# Side-chain replacements in a nanobody against a DUF2249 protein

The starting design is a nanobody modelled against a bacterial DUF2249 domain-containing protein. Its CDR1 and CDR2 loops sit at a target helix, while CDR3 reaches across that helix to a neighbouring strand. Every structure and effect described here comes from a prediction model, not from measurement.

Target sequence: MSSNPNASNNEPTPVDLRPLAPPQRHATVFAALDALETGGTFVLINDHAPLPLLRRIEETWPDAFRIEFLRDGPEVWQVAIERTA

Starting nanobody: QVQLVETGGGLVQPGGSLRLSCAASGFTFSDAFMGWARQVPGKGLEWVSYIEEEGGPKYQSSVKGRFTISRDNAKSTVYLQMNSLKPEDTAVYYCARFDFSFINGHLRQGDVYWGQGTQVTVSS

Computed backbone of the complex, before any changes:
Amino acid sequence: MSSNPNASNNEPTPVDLRPLAPPQRHATVFAALDALETGGTFVLINDHAPLPLLRRIEETWPDAFRIEFLRDGPEVWQVAIERTA
Amino acid sequence: QVQLVETGGGLVQPGGSLRLSCAASGFTFSDAFMGWARQVPGKGLEWVSYIEEEGGPKYQSSVKGRFTISRDNAKSTVYLQMNSLKPEDTAVYYCARFDFSFINGHLRQGDVYWGQGTQVTVSS
Repeated sequence: MSSNPNASNNEPTPVDLRPLAPPQRHATVFAALDALETGGTFVLINDHAPLPLLRRIEETWPDAFRIEFLRDGPEVWQVAIERTA
Repeated sequence: QVQLVETGGGLVQPGGSLRLSCAASGFTFSDAFMGWARQVPGKGLEWVSYIEEEGGPKYQSSVKGRFTISRDNAKSTVYLQMNSLKPEDTAVYYCARFDFSFINGHLRQGDVYWGQGTQVTVSS
């Protein structure tokens, strides 16, 4: 699959959340997103679809992040979170 | 077809307890965001409690500490334990399933699926 040339130079290293307890997963992601500049992307790895986390993101920053599932299970989820505003 | 069937309502004195059950079918229960709402006489529908796919129960301030929502995924059932009941808790209680979907990469709440409701009456 082709990729955006600019994205390849700025591709973030995925952060594996699986070793973390749920409160630590939320705190880790929220800190990273709060620091993320417009156009930046944070990528997480999880052991399930992180729907509660994604709902909290939308509640906290309405319409500010775009979500893309790079891997959608059934054993590993990899989710890209791009700041668009 | 999504089906939600509430049971456990009834008449109880102030200070009493009731446990509501909601048996669910027609969807993968373990993936569902579930909740309870109530319609108090003379008022509109109000949220009481919800529980996300992985737990994380939330409560309306007026019931926090008195009500406990829980789920049993093996039985496809969500519960509402109601303790220290007050006359203002009198309402028809509805079980609910919330849909969510991604639209252009943004998570949006979709339809809410409702049960038929169960009457709870708190009166001396």

Residues are numbered sequentially along each chain, not by an antibody scheme. Target R55 lies amid the binder's F33, F100 and L107 and forms salt bridges with its E52 and E53. Further along CDR3, the backbone hydrogen-bonds to target R66 and I67, and binder R108 pairs with target E58 and D63. Each mutant below changes the nanobody and is built on, and compared with, the running best.

1. E53D/G105Y/R108K alters a salt bridge to target R55, a backbone hydrogen bond with target I67, and the salt bridges to target E58 and D63, respectively. The mutant ranks far lower than the start. No reliable binding arrangement emerges, and the loss cannot be pinned on any one replacement.

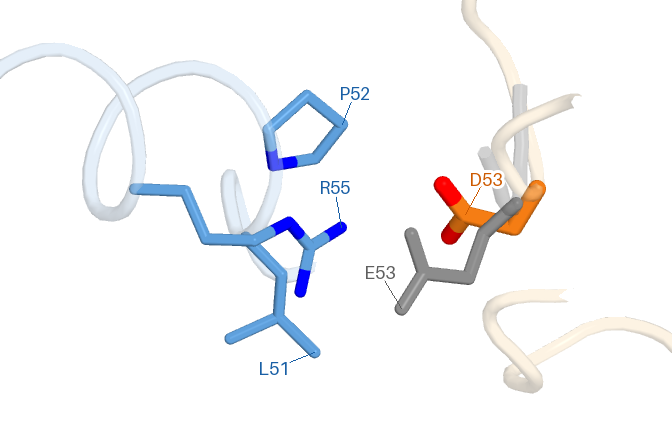
E53D overlaid on the earlier pose, with the old side chain gray, the new one orange, and target L51, P52 and R55 blue. Each close-up shows one of several predicted models, with close polar atoms joined by dashes; the text counts only contacts that most of the models share.

2. P57I replaces a CDR2 proline that has no lasting contact with the target. The predicted effect is positive, and this becomes the running best. Isoleucine also stays off the target, so contacts do not explain the gain. Removing proline's backbone constraint may help the loop settle.

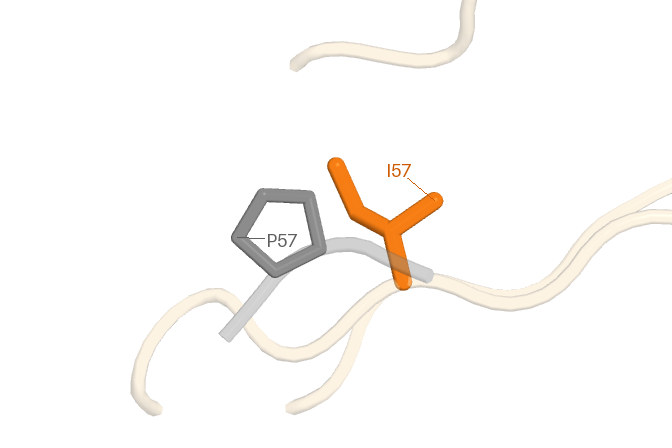
P57I, with no target residue near enough to draw.

3. G56L changes the adjacent glycine, also without a steady target partner. The mutant is predicted to bind better and is carried forward. Leucine only grazes target R56, while binder E54 loses its hydrogen bond to target H48 and binder E52 nears the like-charged target E59. These shifts offer no clear reason for the improvement.

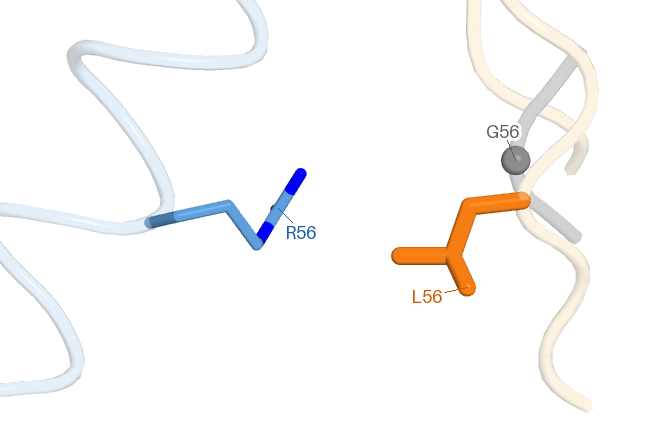
G56L beside target R56.

4. E52D/F100Y/F102L changes the glutamate bridging target R55 and R56, the ring against target R55, and the ring against target L51, L54, I67 and F69. The ranking is essentially unchanged, so the running best stays. D52 trades its salt bridges for contact with target P52, Y100 still meets R55, and L102 keeps I67 and F69. Binder E54 gains hydrogen bonds to target H26 and H48, so gains and losses may cancel.

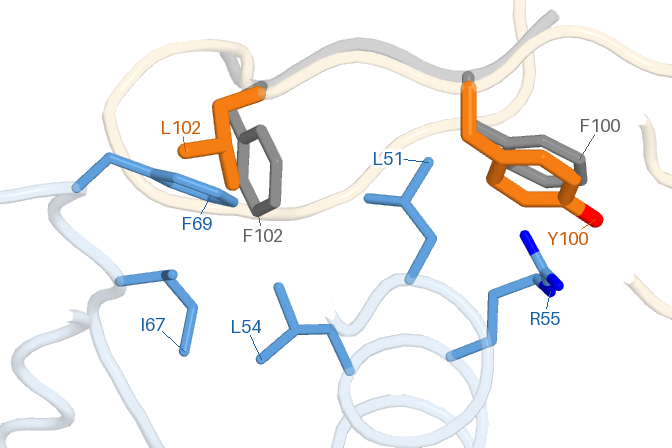
F102L and F100Y with target L51, L54, R55, I67 and F69.

5. G105S adds a small side chain where the binder's backbone pairs with that of target I67. It ranks lower. Serine keeps that bond and adds packing and a hydrogen bond with target R66, and binder E54 regains target H48. Since extra contacts do not help, the loop may need a backbone shape that glycine adopts more easily.

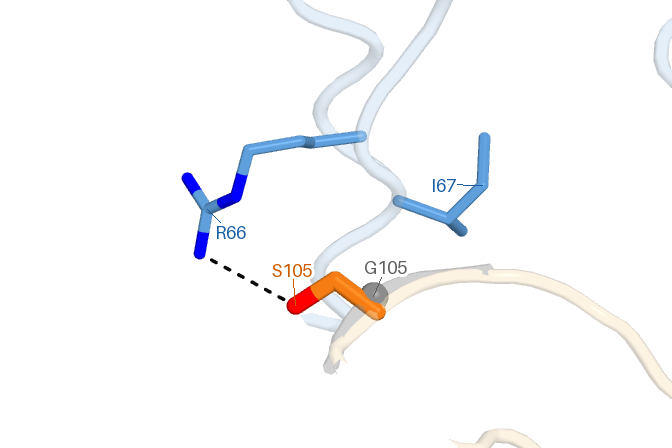
G105S with target R66 and I67.

6. F33Q puts a polar amide in place of the CDR1 ring resting on target R55. The predicted effect is negative. Glutamine hydrogen-bonds to the arginine, apparently a poor substitute for a flat aromatic face against it.

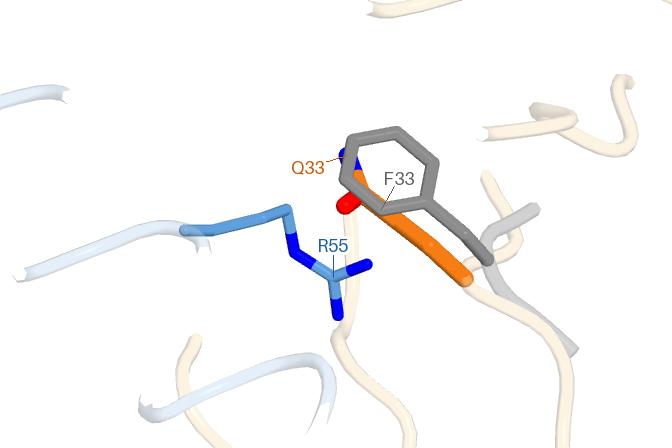
F33Q next to target R55.

7. F33W gives that same contact with target R55 a larger ring system. This mutant is predicted to bind far worse and has no dependable placement on the target. Taken with glutamine, it suggests a site that favors a ring but has limited room.

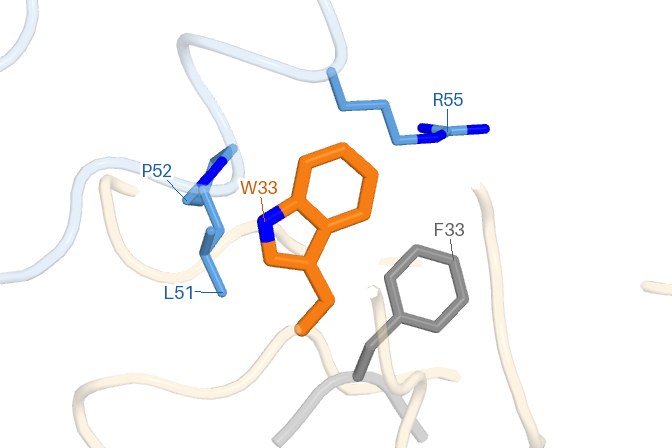
F33W with target L51, P52 and R55.

8. F102L, now alone, shrinks the side chain touching target L51, L54, I67 and F69. It ranks higher and joins the running best. Leucine retains only the strand residues I67 and F69, where it may fit more comfortably. The other replacements in mutant 4 evidently offset this benefit.

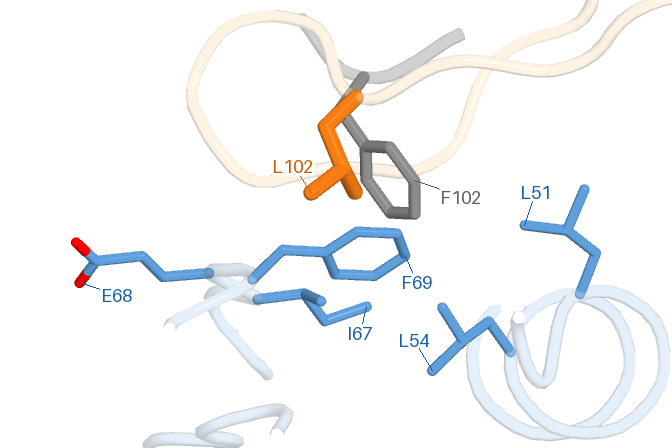
F102L among target L51, L54, I67, E68 and F69.

9. G105F places a bulky ring at the backbone link to target I67. The predicted effect is strongly negative, and the complex cannot be modelled with any certainty. With serine also unfavorable, this close approach to the strand probably tolerates side chains poorly, especially large ones.

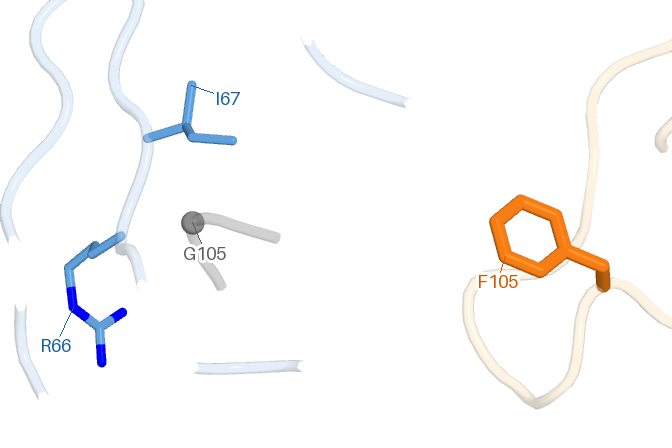
G105F overlaid on the earlier pose, near target R66 and I67.

10. L107Y replaces the leucine lying against target L54 and R55. The mutant is predicted to bind worse. Tyrosine keeps both contacts and also reaches target L51, so no lost contact explains the result. Its rigid ring may simply fit the helix surface less well.

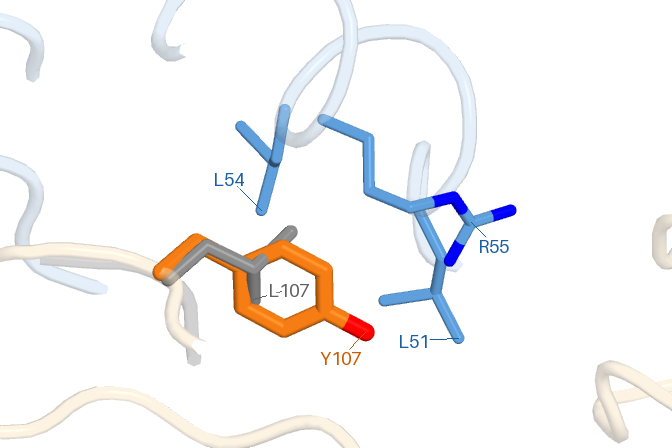
L107Y against target L51, L54 and R55.

11. H106R changes a histidine that leans on target D63 and hydrogen-bonds to the backbone of target F65. It ranks lower. Arginine makes a salt bridge with D63 but gives up the backbone bond, suggesting that a well-placed hydrogen bond matters more here than added charge.

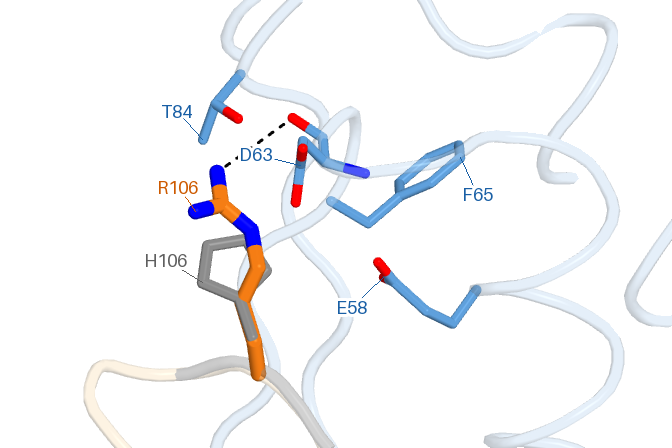
H106R with target E58, D63, F65 and T84.

12. K58V/F98V/F100W changes two residues with no regular target contact and enlarges the ring on target R55. The predicted effect is positive, and all three are kept. The valines remain off the target, while tryptophan still lies on R55. Its broader face may suit the arginine, though this mutant alone cannot assign credit.

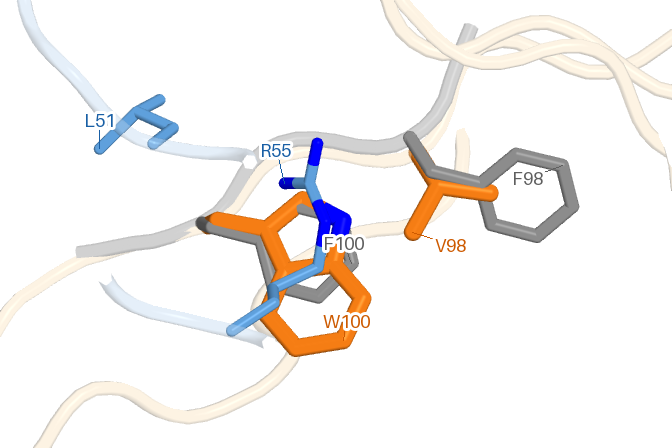
F100W and F98V with target L51 and R55.

13. E53D/E54S/H106N shortens the acid paired with target R55, removes the one bonded to target H48, and replaces the histidine now touching target E58, D63 and F65. The mutant ranks far lower. It yields no trustworthy pose. Shorter side chains may fail to reach their partners, but their separate effects are unknown.

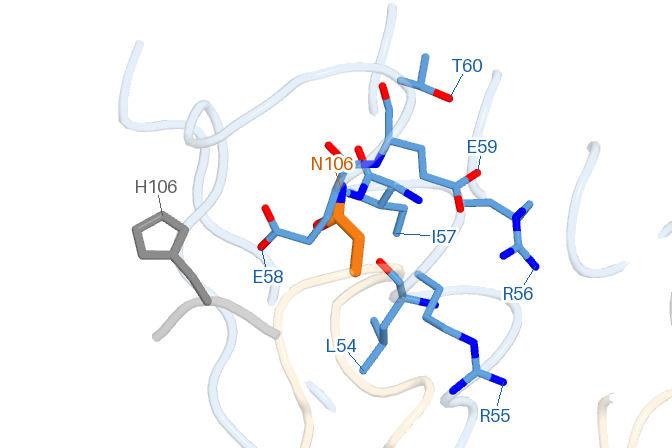
H106N overlaid on the earlier pose, with target residues L54 through T60.

14. H106R returns in the updated background, where histidine hydrogen-bonds to target E58 as well as F65. Again it is predicted to bind worse. Arginine pairs with target D63 but loses both bonds, and the backbone bonds from binder N104 to target R66 and binder L107 to target E58 also disappear. Histidine seems to help position this whole stretch of CDR3.

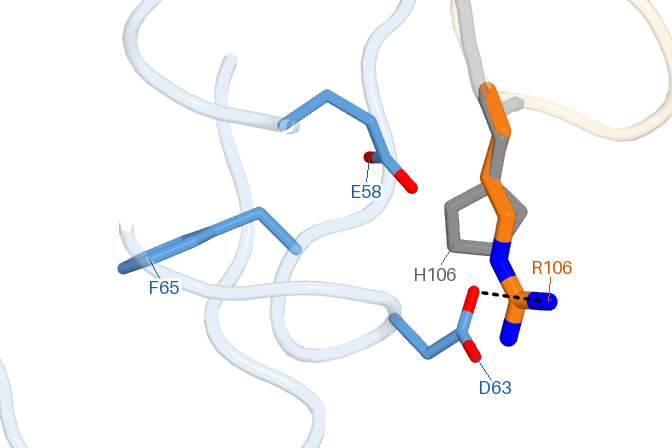
H106R with target E58, D63 and F65.

15. W100F restores the original ring on target R55 while keeping both new valines. The predicted effect is negative, showing that tryptophan itself contributes. Phenylalanine still touches R55, but binder H106 and L107 lose their hydrogen bonds to target E58. The larger ring may brace the loop.

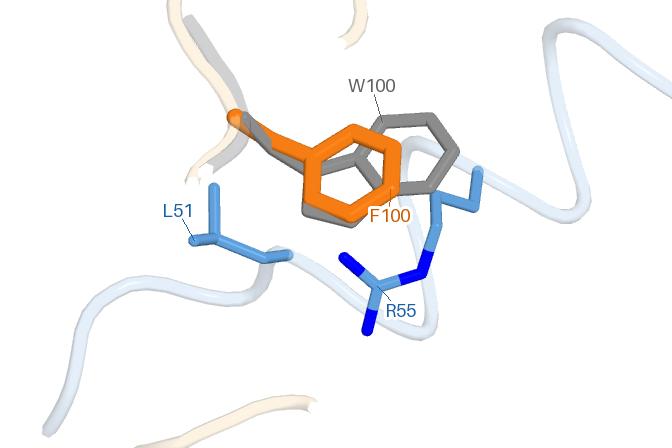
W100F beside target L51 and R55.

16. W100Q exchanges the tryptophan on target R55 for a flexible, polar side chain. It ranks far lower. Glutamine also touches R55 and loses the same bonds to target E58 as phenylalanine, so the larger drop plausibly reflects the missing attraction between an aromatic face and arginine's positive charge.

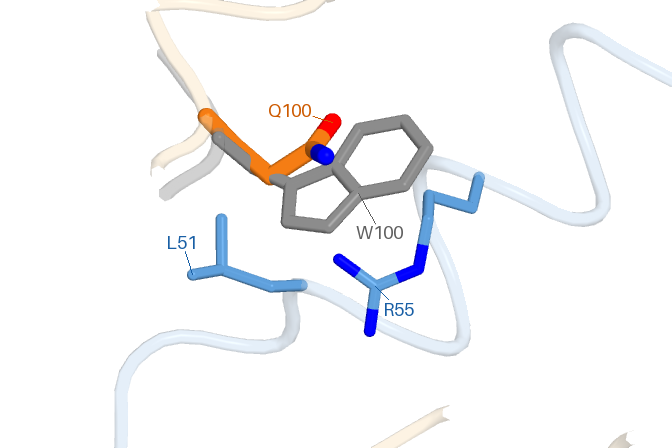
W100Q beside target L51 and R55.

The overall best is mutant 12, which carries G56L/P57I/K58V/F98V/F100W/F102L. It is predicted to bind far better than the start, with a confidently modelled interface.

Final nanobody: QVQLVETGGGLVQPGGSLRLSCAASGFTFSDAFMGWARQVPGKGLEWVSYIEEEGLIVYQSSVKGRFTISRDNAKSTVYLQMNSLKPEDTAVYYCARVDWSLINGHLRQGDVYWGQGTQVTVSS

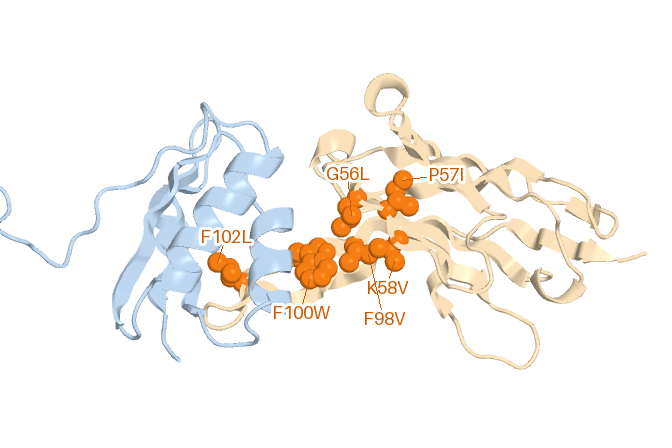
The final complex, with the target pale blue, the binder pale orange, and side chains that differ from the start as orange spheres.

The predictions favor a binder that surrounds target R55 with rings and acids: phenylalanine at 33, tryptophan at 100, and glutamates at 52 and 53, although those acids are never varied alone. Leucine suits binder position 102, against target I67 and F69, and position 107, against the helix. Binder G105 and H106 hydrogen-bond to the strand's backbone, while R108 meets the acidic target E58 and D63. Leucine at 56 and isoleucine at 57 of the binder also help, for reasons the contacts leave open.

The predictions argue against adding a side chain at binder position 105, arginine at 106, tyrosine at 107, glutamine at 33 or 100, and tryptophan at 33. On this surface, a side chain's fit appears to count for more than how many contacts it makes.